Engineer: The target is an ACR family protein from Betaproteobacteria: MIRRLFCLLWIALSAGTQAAPPAVDLAVGMYRVKVEVARTQSARMTGLMHRTEMPADAGMLFVFPQVQTHCMWMRNTLIPLSVAFIDAQGVVINIADMTPHDETSHCATRPARYALETNAGWFASRKLTAGAKVAGLERIPAPE

The starting binder is an antibody Fv: VH: QITLKESGPTLVKPTQTLTLTCTVSGFDLAKYMIHWIRQPPGKALEWLGVILLPDYTAYNAAFMSRLTITKDNSKNQVVLTMNNMDPVDTATYYCARPTDNKPTSGYWGQGTLVTVSS VL: DIQMTQSPSSLSASVGDRVTITCKASQDIDDLLAWYQQKPGKAPKLLIYDATTRFTGVPDRFSGSGYGTDFTFTISSLQPEDIATYFCQQVWDYPYTFGQGTKLEIK

Backbone model:
């Protein structure tokens, strides 16, 4: 049984005291997605946890301080998601579909700088796969 | 106006299966999860489970072996099925919808008392 | 399961009094804590969610505070219509457990 302990446990916005974080427009291939950016350890650990909805073309971009094989899971995550792991050059490495509340780890198959979470099926319905290019990453603040 | 209403039998014999229907209006059932919660007379509320989007479910482990939650978006209905009822299952049963963007139960049905006795 | 310990179990106070009820979670739940009011024979009503946010239509005399494990619910000036049982609930992790309740009576 192989366990990867780089699992980022889960994600929710700490939106209780402020307006929603600024969104950034990215493109995956020719398709636009509007993302919230999780650049701090707290934001990455919280992510999309406890959200009950997300707009169809919205997502969250995780920005990791270290380029390595990161893992994601769906603990305390209530909406079904897909994740694309993205390398430092902005190329999609692999994509996984993730079931609500399932603690099975989903990991990048090679070192990733980013992970992009969207509503489940967002990539598949657009025929986006490994090798797709992500544009707009130059506007993303450095990770903390 | 957001409404939820529980309906079904009010008296069930031990070992029988309970089926309750939550009928909703004033919102799109395809966009919201629905909780089932019960309250034994004079006792605390107990969370039973939830049907998520599109139709994933999660159940309180104490009840998981006996519970099924299903829905039909076209009928605006969520259905609770609970097998092997026992007198300790006597309670008022509620369905509830979350507040926006949080799983907290902002909107509740009036509840239906289900009595389990011979 | 996350246990929610609510205190006191019952409380008697006069109109105009400040009333405080506490709720302690058995683990850190951030601010994912709700307070409900329940009158006899009625469904619960949501008063406070995210520990501090009043739900729509809830009067200003109701407030909540806390983060992590220790939470407080306050009625700043008790009114006769506030006779009810009050419950906390965590929504951090399944099962979404409730406190045992605080029965509030008016002297």
């Amino acid at each position: 049984m192989i366990r990867r302990l780089f699992c980022l446990l889960w994600i929710a916005l700490s939106a209780g005291t402020q307006a929603a974080p600024p969104a950034v427009d990215l493109a995956v291939g020719m398709y636009r997605v509007k993302v919230e950016v999780a650049r701090t350890q707290s934001a990455r650990m919280t992510g999309l946890m406890h959200r009950t909805e997300m707009p169809a073309d919205a997502g969250m971009l995780f920005v990791f301080p270290q380029v390595q094989t990161h893992c994601m899971w769906m603990r305390n995550t209530l909406i079904p998601l897909s994740v694309a792991f993205i390398d430092a050059q902005g190329v999609v490495i692999n994509i996984a579909d993730m079931t609500p509340h399932d603690e099975t780890s989903h990991c990048a198959t090679r070192p990733a700088r980013y992970a992009l979470e969207t509503n489940a099926g967002w990539f598949a319905s657009r025929k986006l796969t490994a090798g797709a290019k992500v544009a707009g990453l130059e506007r993303i603040p450095a990770p903390e | 106006q957001i409404t939820l209403k529980e309906s079904g039998p009010t008296l069930v014999k031990p070992t029988q299966t309970l089926t309750l229907t939550c009928t909703v209006s004033g919102f799109d059932l395809a966009k919201y999860m629905i909780h089932w919660i019960r309250q034994p007379p004079g006792k605390a509320l107990e969370w039973l489970g939830v049907i998520l989007l599109p139709d994933y479910t999660a159940y309180n482990a104490a009840f998981m072996s006996r519970l099924t939650i299903t829905k039909d978006n076209s009928k605006n209905q969520v259905v609770l099925t609970m097998n092997n009822m026992d007198p300790v299952d006597t309670a008022t049963y509620y369905c509830a919808r979350p507040t926006d963007n949080k799983p907290t139960s902002g909107y509740w049905g009036q509840g239906t008392l289900v009595t389990v006795s011979s | 399961d996350i246990q929610m310990t609510q205190s006191p179990s019952s409380l008697s106070a006069s109109v105009g009094d400040r009333v405080t009820i506490t709720c302690k979670a058995s683990q850190d739940i951030d601010d994912l804590l709700a307070w409900y009011q329940q009158k006899p024979g009625k469904a619960p009503k949501l008063l406070i969610y995210d520990a501090t946010t009043r739900f729509t239509g809830v009067p200003d005399r109701f407030s909540g505070s806390g983060y992590g494990t220790d939470f407080t619910f306050t009625i700043s000036s008790l009114q006769p219509e506030d006779i009810a049982t009050y419950f906390c609930q965590q929504v951090w992790d399944y099962p979404y457990t409730f406190g045992q309740g605080t029965k509030l009576e008016i002297k």

How does it sit?

Analyst: Every structure and binding outcome here is computed, and nothing is measured. Numbering is sequential along each chain.

VH M33 rests against target T52 and L78. In CDR-H2, VH L52 meets target P100, and VH Y56 covers target P80, T99 and P100. In CDR-H3, VH N101 contacts target R51, and VH P103 meets target H50, T52 and L78. VL L32 and W92 both lie against target H50, with backbone hydrogen bonds from W92 to target H50 and N76. VL D93 contacts target N76, and VL Y94 meets target L78 and H101.

Engineer: With that as the baseline, what does VH Y56I do?

Analyst: It is predicted to bind worse. Tyrosine spans target P80, T99 and P100, while the mutant has no reliable placement. Aromatic rings stack well against prolines, and isoleucine probably cannot replace that flat face.

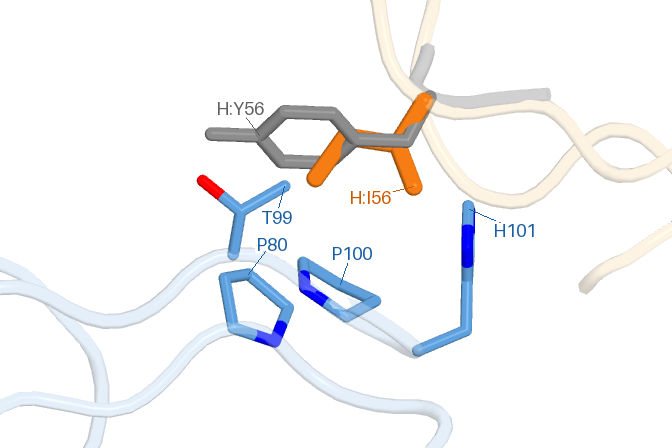
VH Y56I is overlaid on the baseline pose near target P80, T99, P100 and H101, with the old side chain gray, the new one orange and target residues blue. Only one of the repeated predictions is pictured each time, with dashes for its possible hydrogen bonds; only those that persist from model to model count as bonds in the text.

Engineer: And VL L32I?

Analyst: That comes out behind in the prediction. Leucine lies against target H50, and the mutant's pose is uncertain. Branching nearer the backbone may spoil the fit despite the unchanged size.

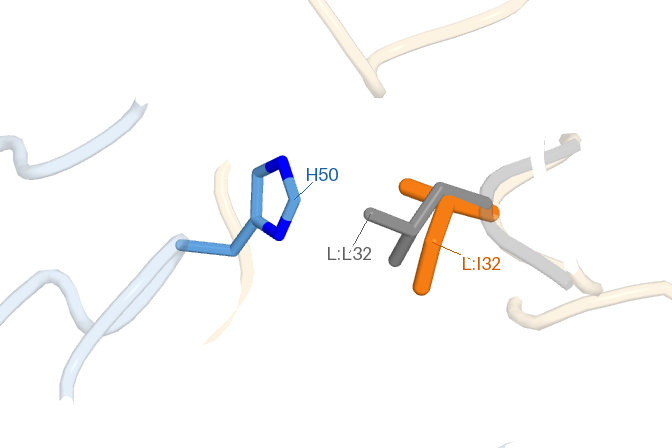
VL L32I is shown with target H50.

Engineer: What about VH M33S?

Analyst: Predicted binding is worse. The mutant cannot be placed with confidence, but serine is probably too short and polar to cover target T52 and L78 as methionine does.

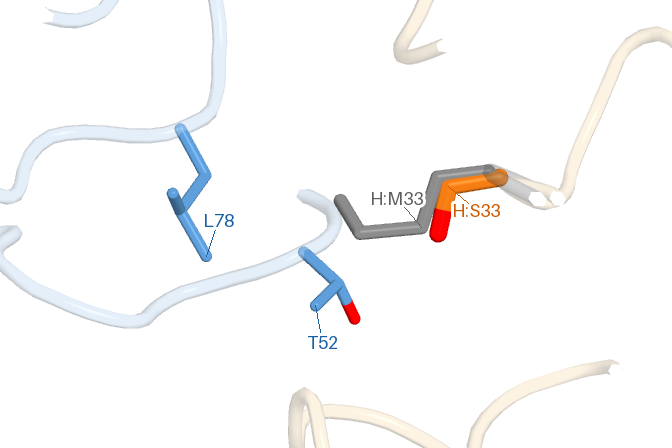
VH M33S is laid onto the baseline pose beside target T52 and L78.

Engineer: How does VH L53Y fare?

Analyst: It falls behind in the prediction. Leucine only grazes target T52 and P80, and the mutant has no dependable pose. There may be too little room for a ring.

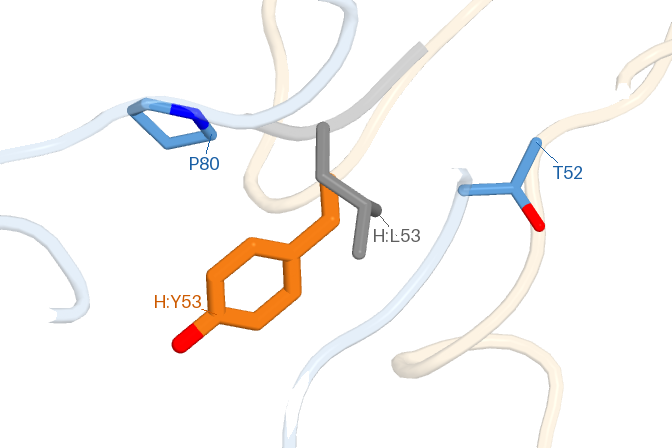
VH L53Y appears with target T52 and P80.

Engineer: What happens with VH L52D?

Analyst: This mutant is expected to bind worse. Leucine contacts target P100, and the new arrangement is unresolved. Burying a charge against a nonpolar proline would plausibly be costly.

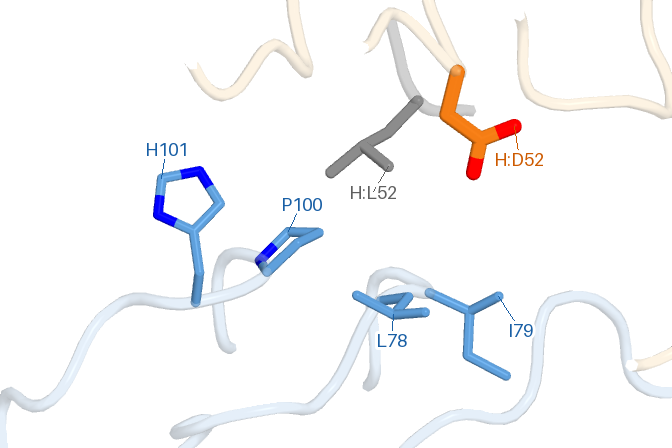
VH L52D is overlaid on the baseline pose with target L78, I79, P100 and H101.

Engineer: And VH N101S?

Analyst: The prediction puts it behind. Asparagine lies against target R51. The shorter serine may not reach, though the mutant's pose is too uncertain to tell.

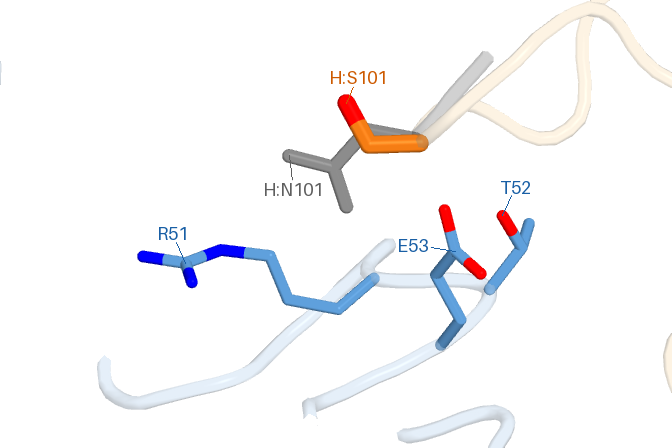
VH N101S is shown with target R51, T52 and E53.

Engineer: What does VH T99I do?

Analyst: It is predicted to bind worse. This threonine has no consistent contact with the target and the mutant has no trustworthy pose, so contacts do not explain the result.

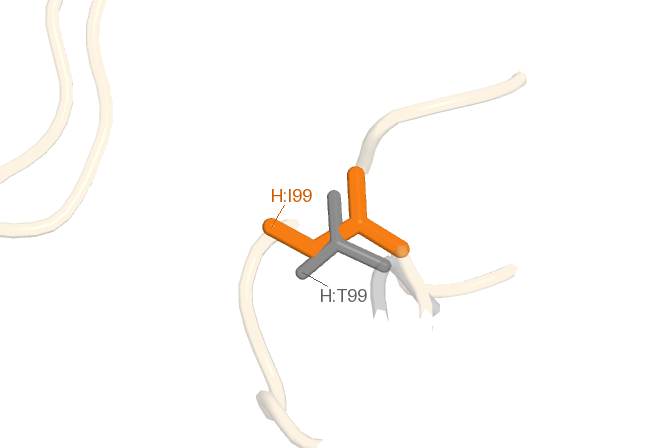
VH T99I is shown with no target residue close enough to draw.

Engineer: How about VH L53F?

Analyst: It trails the baseline in the prediction. Leucine's light touch on target T52 and P80 gives way to an uncertain pose. Since tyrosine also loses here, the likely problem is the ring rather than the hydroxyl.

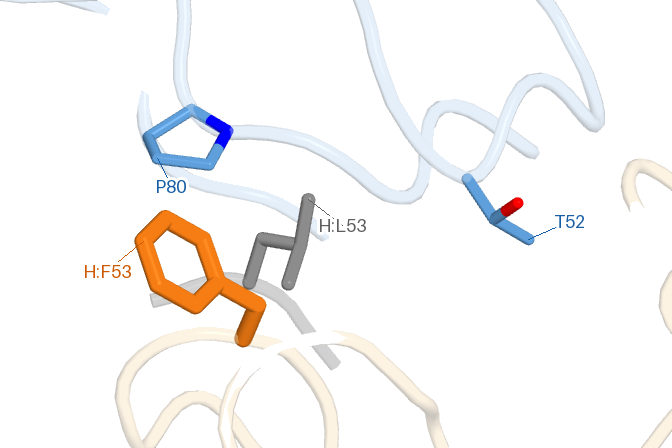
VH L53F appears beside target T52 and P80.

Engineer: And VL D93E?

Analyst: It is predicted to bind better and becomes the baseline. Aspartate rests against target N76, whereas glutamate, with the same charge and one more methylene, only brushes it. That lighter contact does not explain the gain.

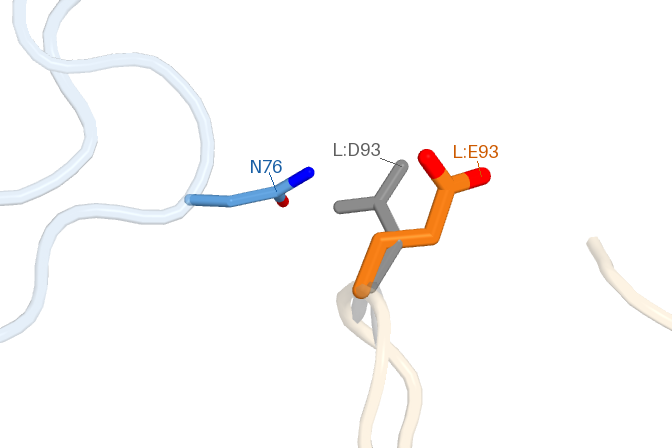
VL D93E is shown near target N76, with the old binder laid onto the new pose.

Engineer: What about VL V91I?

Analyst: Predicted binding is far worse. Valine hardly reaches target H50, and the mutant cannot be placed reliably. The extra carbon might crowd the loop carrying VL W92, but the contacts do not establish that.

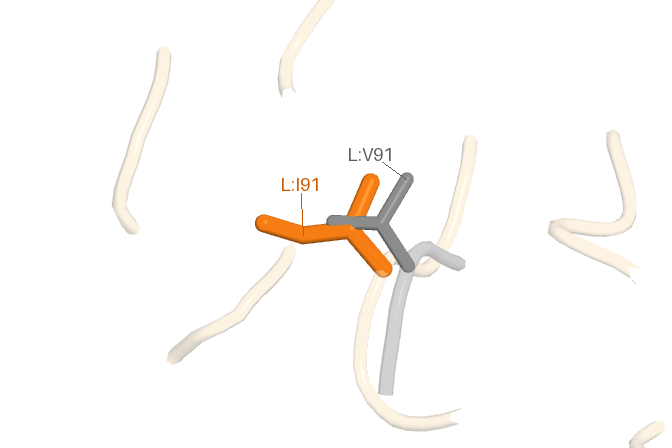
VL V91I appears with no target residue near enough to draw.

Engineer: How does VL Y94F fare?

Analyst: It comes out ahead in the prediction and joins VL D93E in the baseline. Both rings contact target L78 and H101. Losing the hydroxyl may make the ring easier to bury beside the target's leucine.

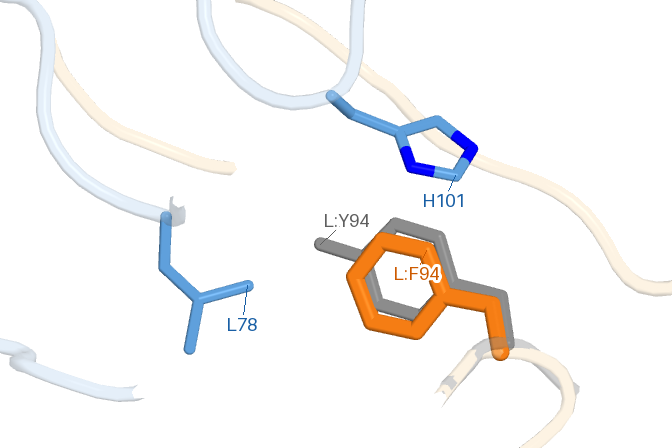
VL Y94F is shown with target L78 and H101.

Engineer: What happens with VH L52Q?

Analyst: The prediction puts it far behind. In the current baseline, leucine only skims target L78 and P100, and the mutant's placement is unclear. Together with the aspartate result, this suggests the position favors a nonpolar side chain even when direct contact is light.

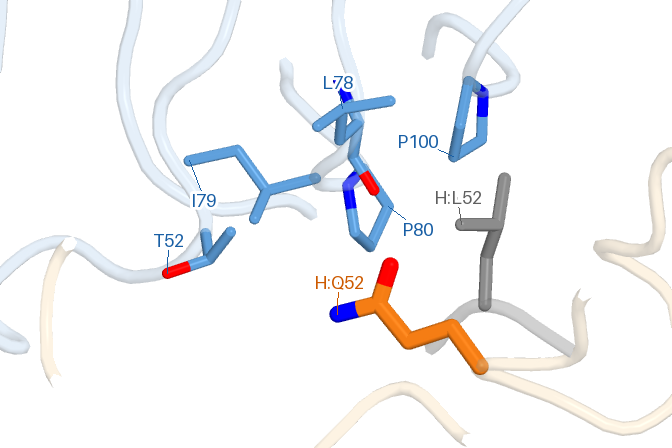
VH L52Q is overlaid on the baseline pose with target T52, L78, I79, P80 and P100.

Engineer: And VH P54L?

Analyst: This mutant is predicted to bind better, so the mutation is carried forward. Proline just grazes target P80, while leucine settles against it, and neighboring VH L53 now does too. Longer nonpolar reach, a freer backbone or both may let the loop close around the target's proline.

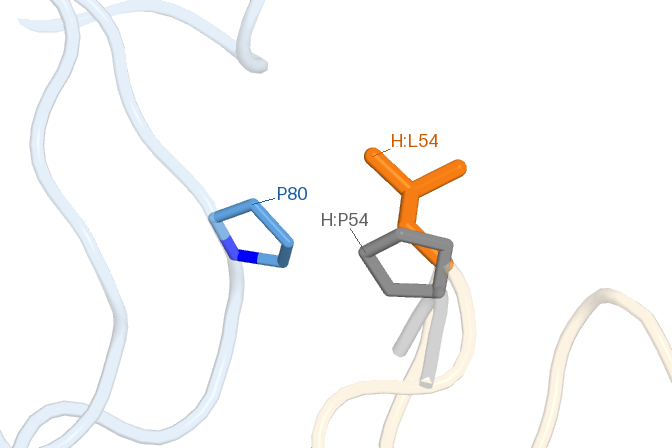
VH P54L appears beside target P80.

Engineer: What does VL L32D do?

Analyst: It comes out far behind in the prediction. Aspartate forms a hydrogen bond to target H50 in place of leucine's packing. That bond probably cannot repay the lost nonpolar contact and the cost of stripping water from a charge.

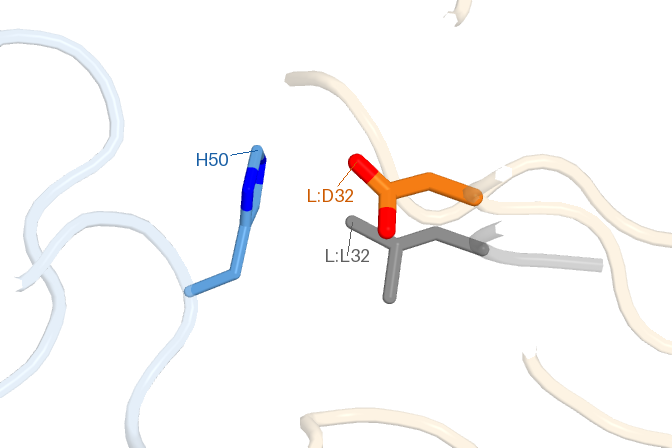
VL L32D is shown with target H50.

Engineer: How about VL F94V?

Analyst: It is expected to bind far worse. Valine keeps the contact with target H101 but loses target L78, apparently being too short to bridge them. VL W92 gains a contact with target M49, which does not make up the difference.

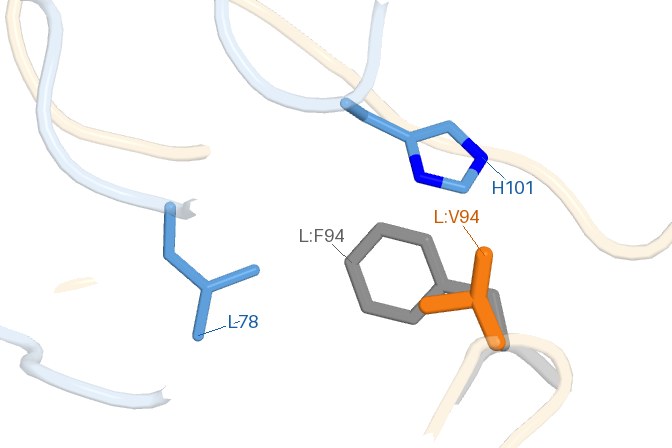
VL F94V appears with target L78 and H101.

Engineer: And VL Y96L?

Analyst: Much worse binding is predicted. Tyrosine makes only glancing contact with target L78, and the mutant has no reliable pose. The ring may support neighboring loops, but its target contact alone does not explain so large a loss.

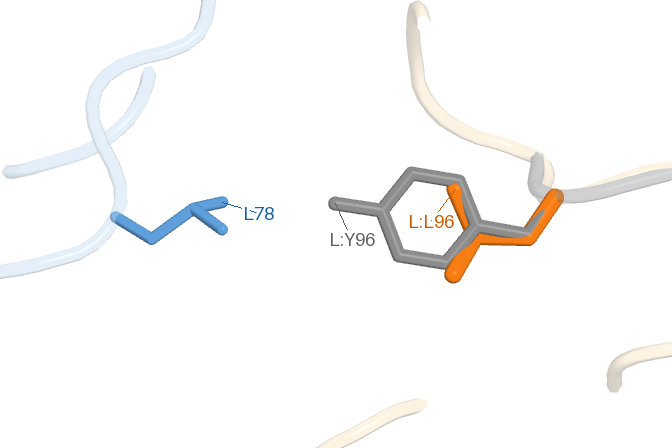
VL Y96L is laid onto the baseline pose beside target L78.

Engineer: Which design is best overall?

Analyst: VL D93E + VL Y94F + VH P54L, which is predicted to bind far better than the start. Its sequence is: VH: QITLKESGPTLVKPTQTLTLTCTVSGFDLAKYMIHWIRQPPGKALEWLGVILLLDYTAYNAAFMSRLTITKDNSKNQVVLTMNNMDPVDTATYYCARPTDNKPTSGYWGQGTLVTVSS VL: DIQMTQSPSSLSASVGDRVTITCKASQDIDDLLAWYQQKPGKAPKLLIYDATTRFTGVPDRFSGSGYGTDFTFTISSLQPEDIATYFCQQVWEFPYTFGQGTKLEIK

Its interface is confidently modelled and lies on target loops. VH N101 now contacts target R51 and E53, with hydrogen bonds to target T52 and to the backbone of target T52 and E53. No single mutation can be credited with those bonds.

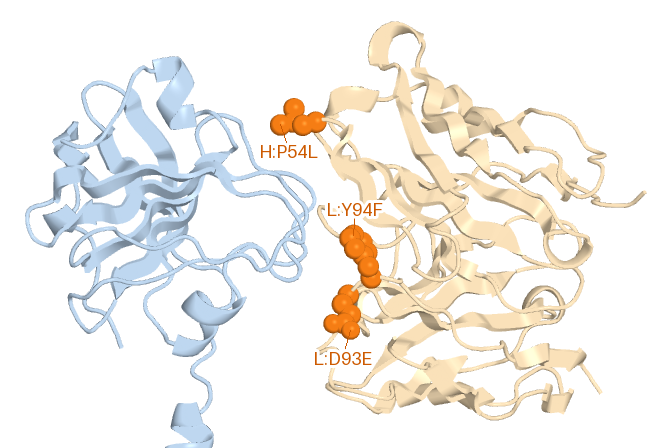
The final complex has the target in pale blue, the binder in pale orange and side chains differing from the start as orange spheres.

Engineer: So what does this target want from a binder?

Analyst: The predictions favor well-fitted nonpolar cover on its loops. Around target P80 and P100, that means an aromatic ring at VH 56 and leucines at VH 52, 53 and 54. Around target T52 and L78, it means methionine at VH 33, alongside VH P103, with phenylalanine at VL 94 bridging target L78 and H101. Target H50 is best served by leucine at VL 32, together with VL W92 and its backbone hydrogen bonds. VH P103 and VL W92 are never varied, so their roles rest on modelled contacts alone. Among polar residues, asparagine is favored at VH 101 and glutamate at VL 93.

The predictions disfavor polar or charged replacements at VH 33, VH 52 and VL 32, aromatic rings at VH 53, and aliphatic replacements for the rings at VH 56, VL 94 and VL 96. They also argue against isoleucine at VL 32, VL 91 and VH 99, however modest those changes look.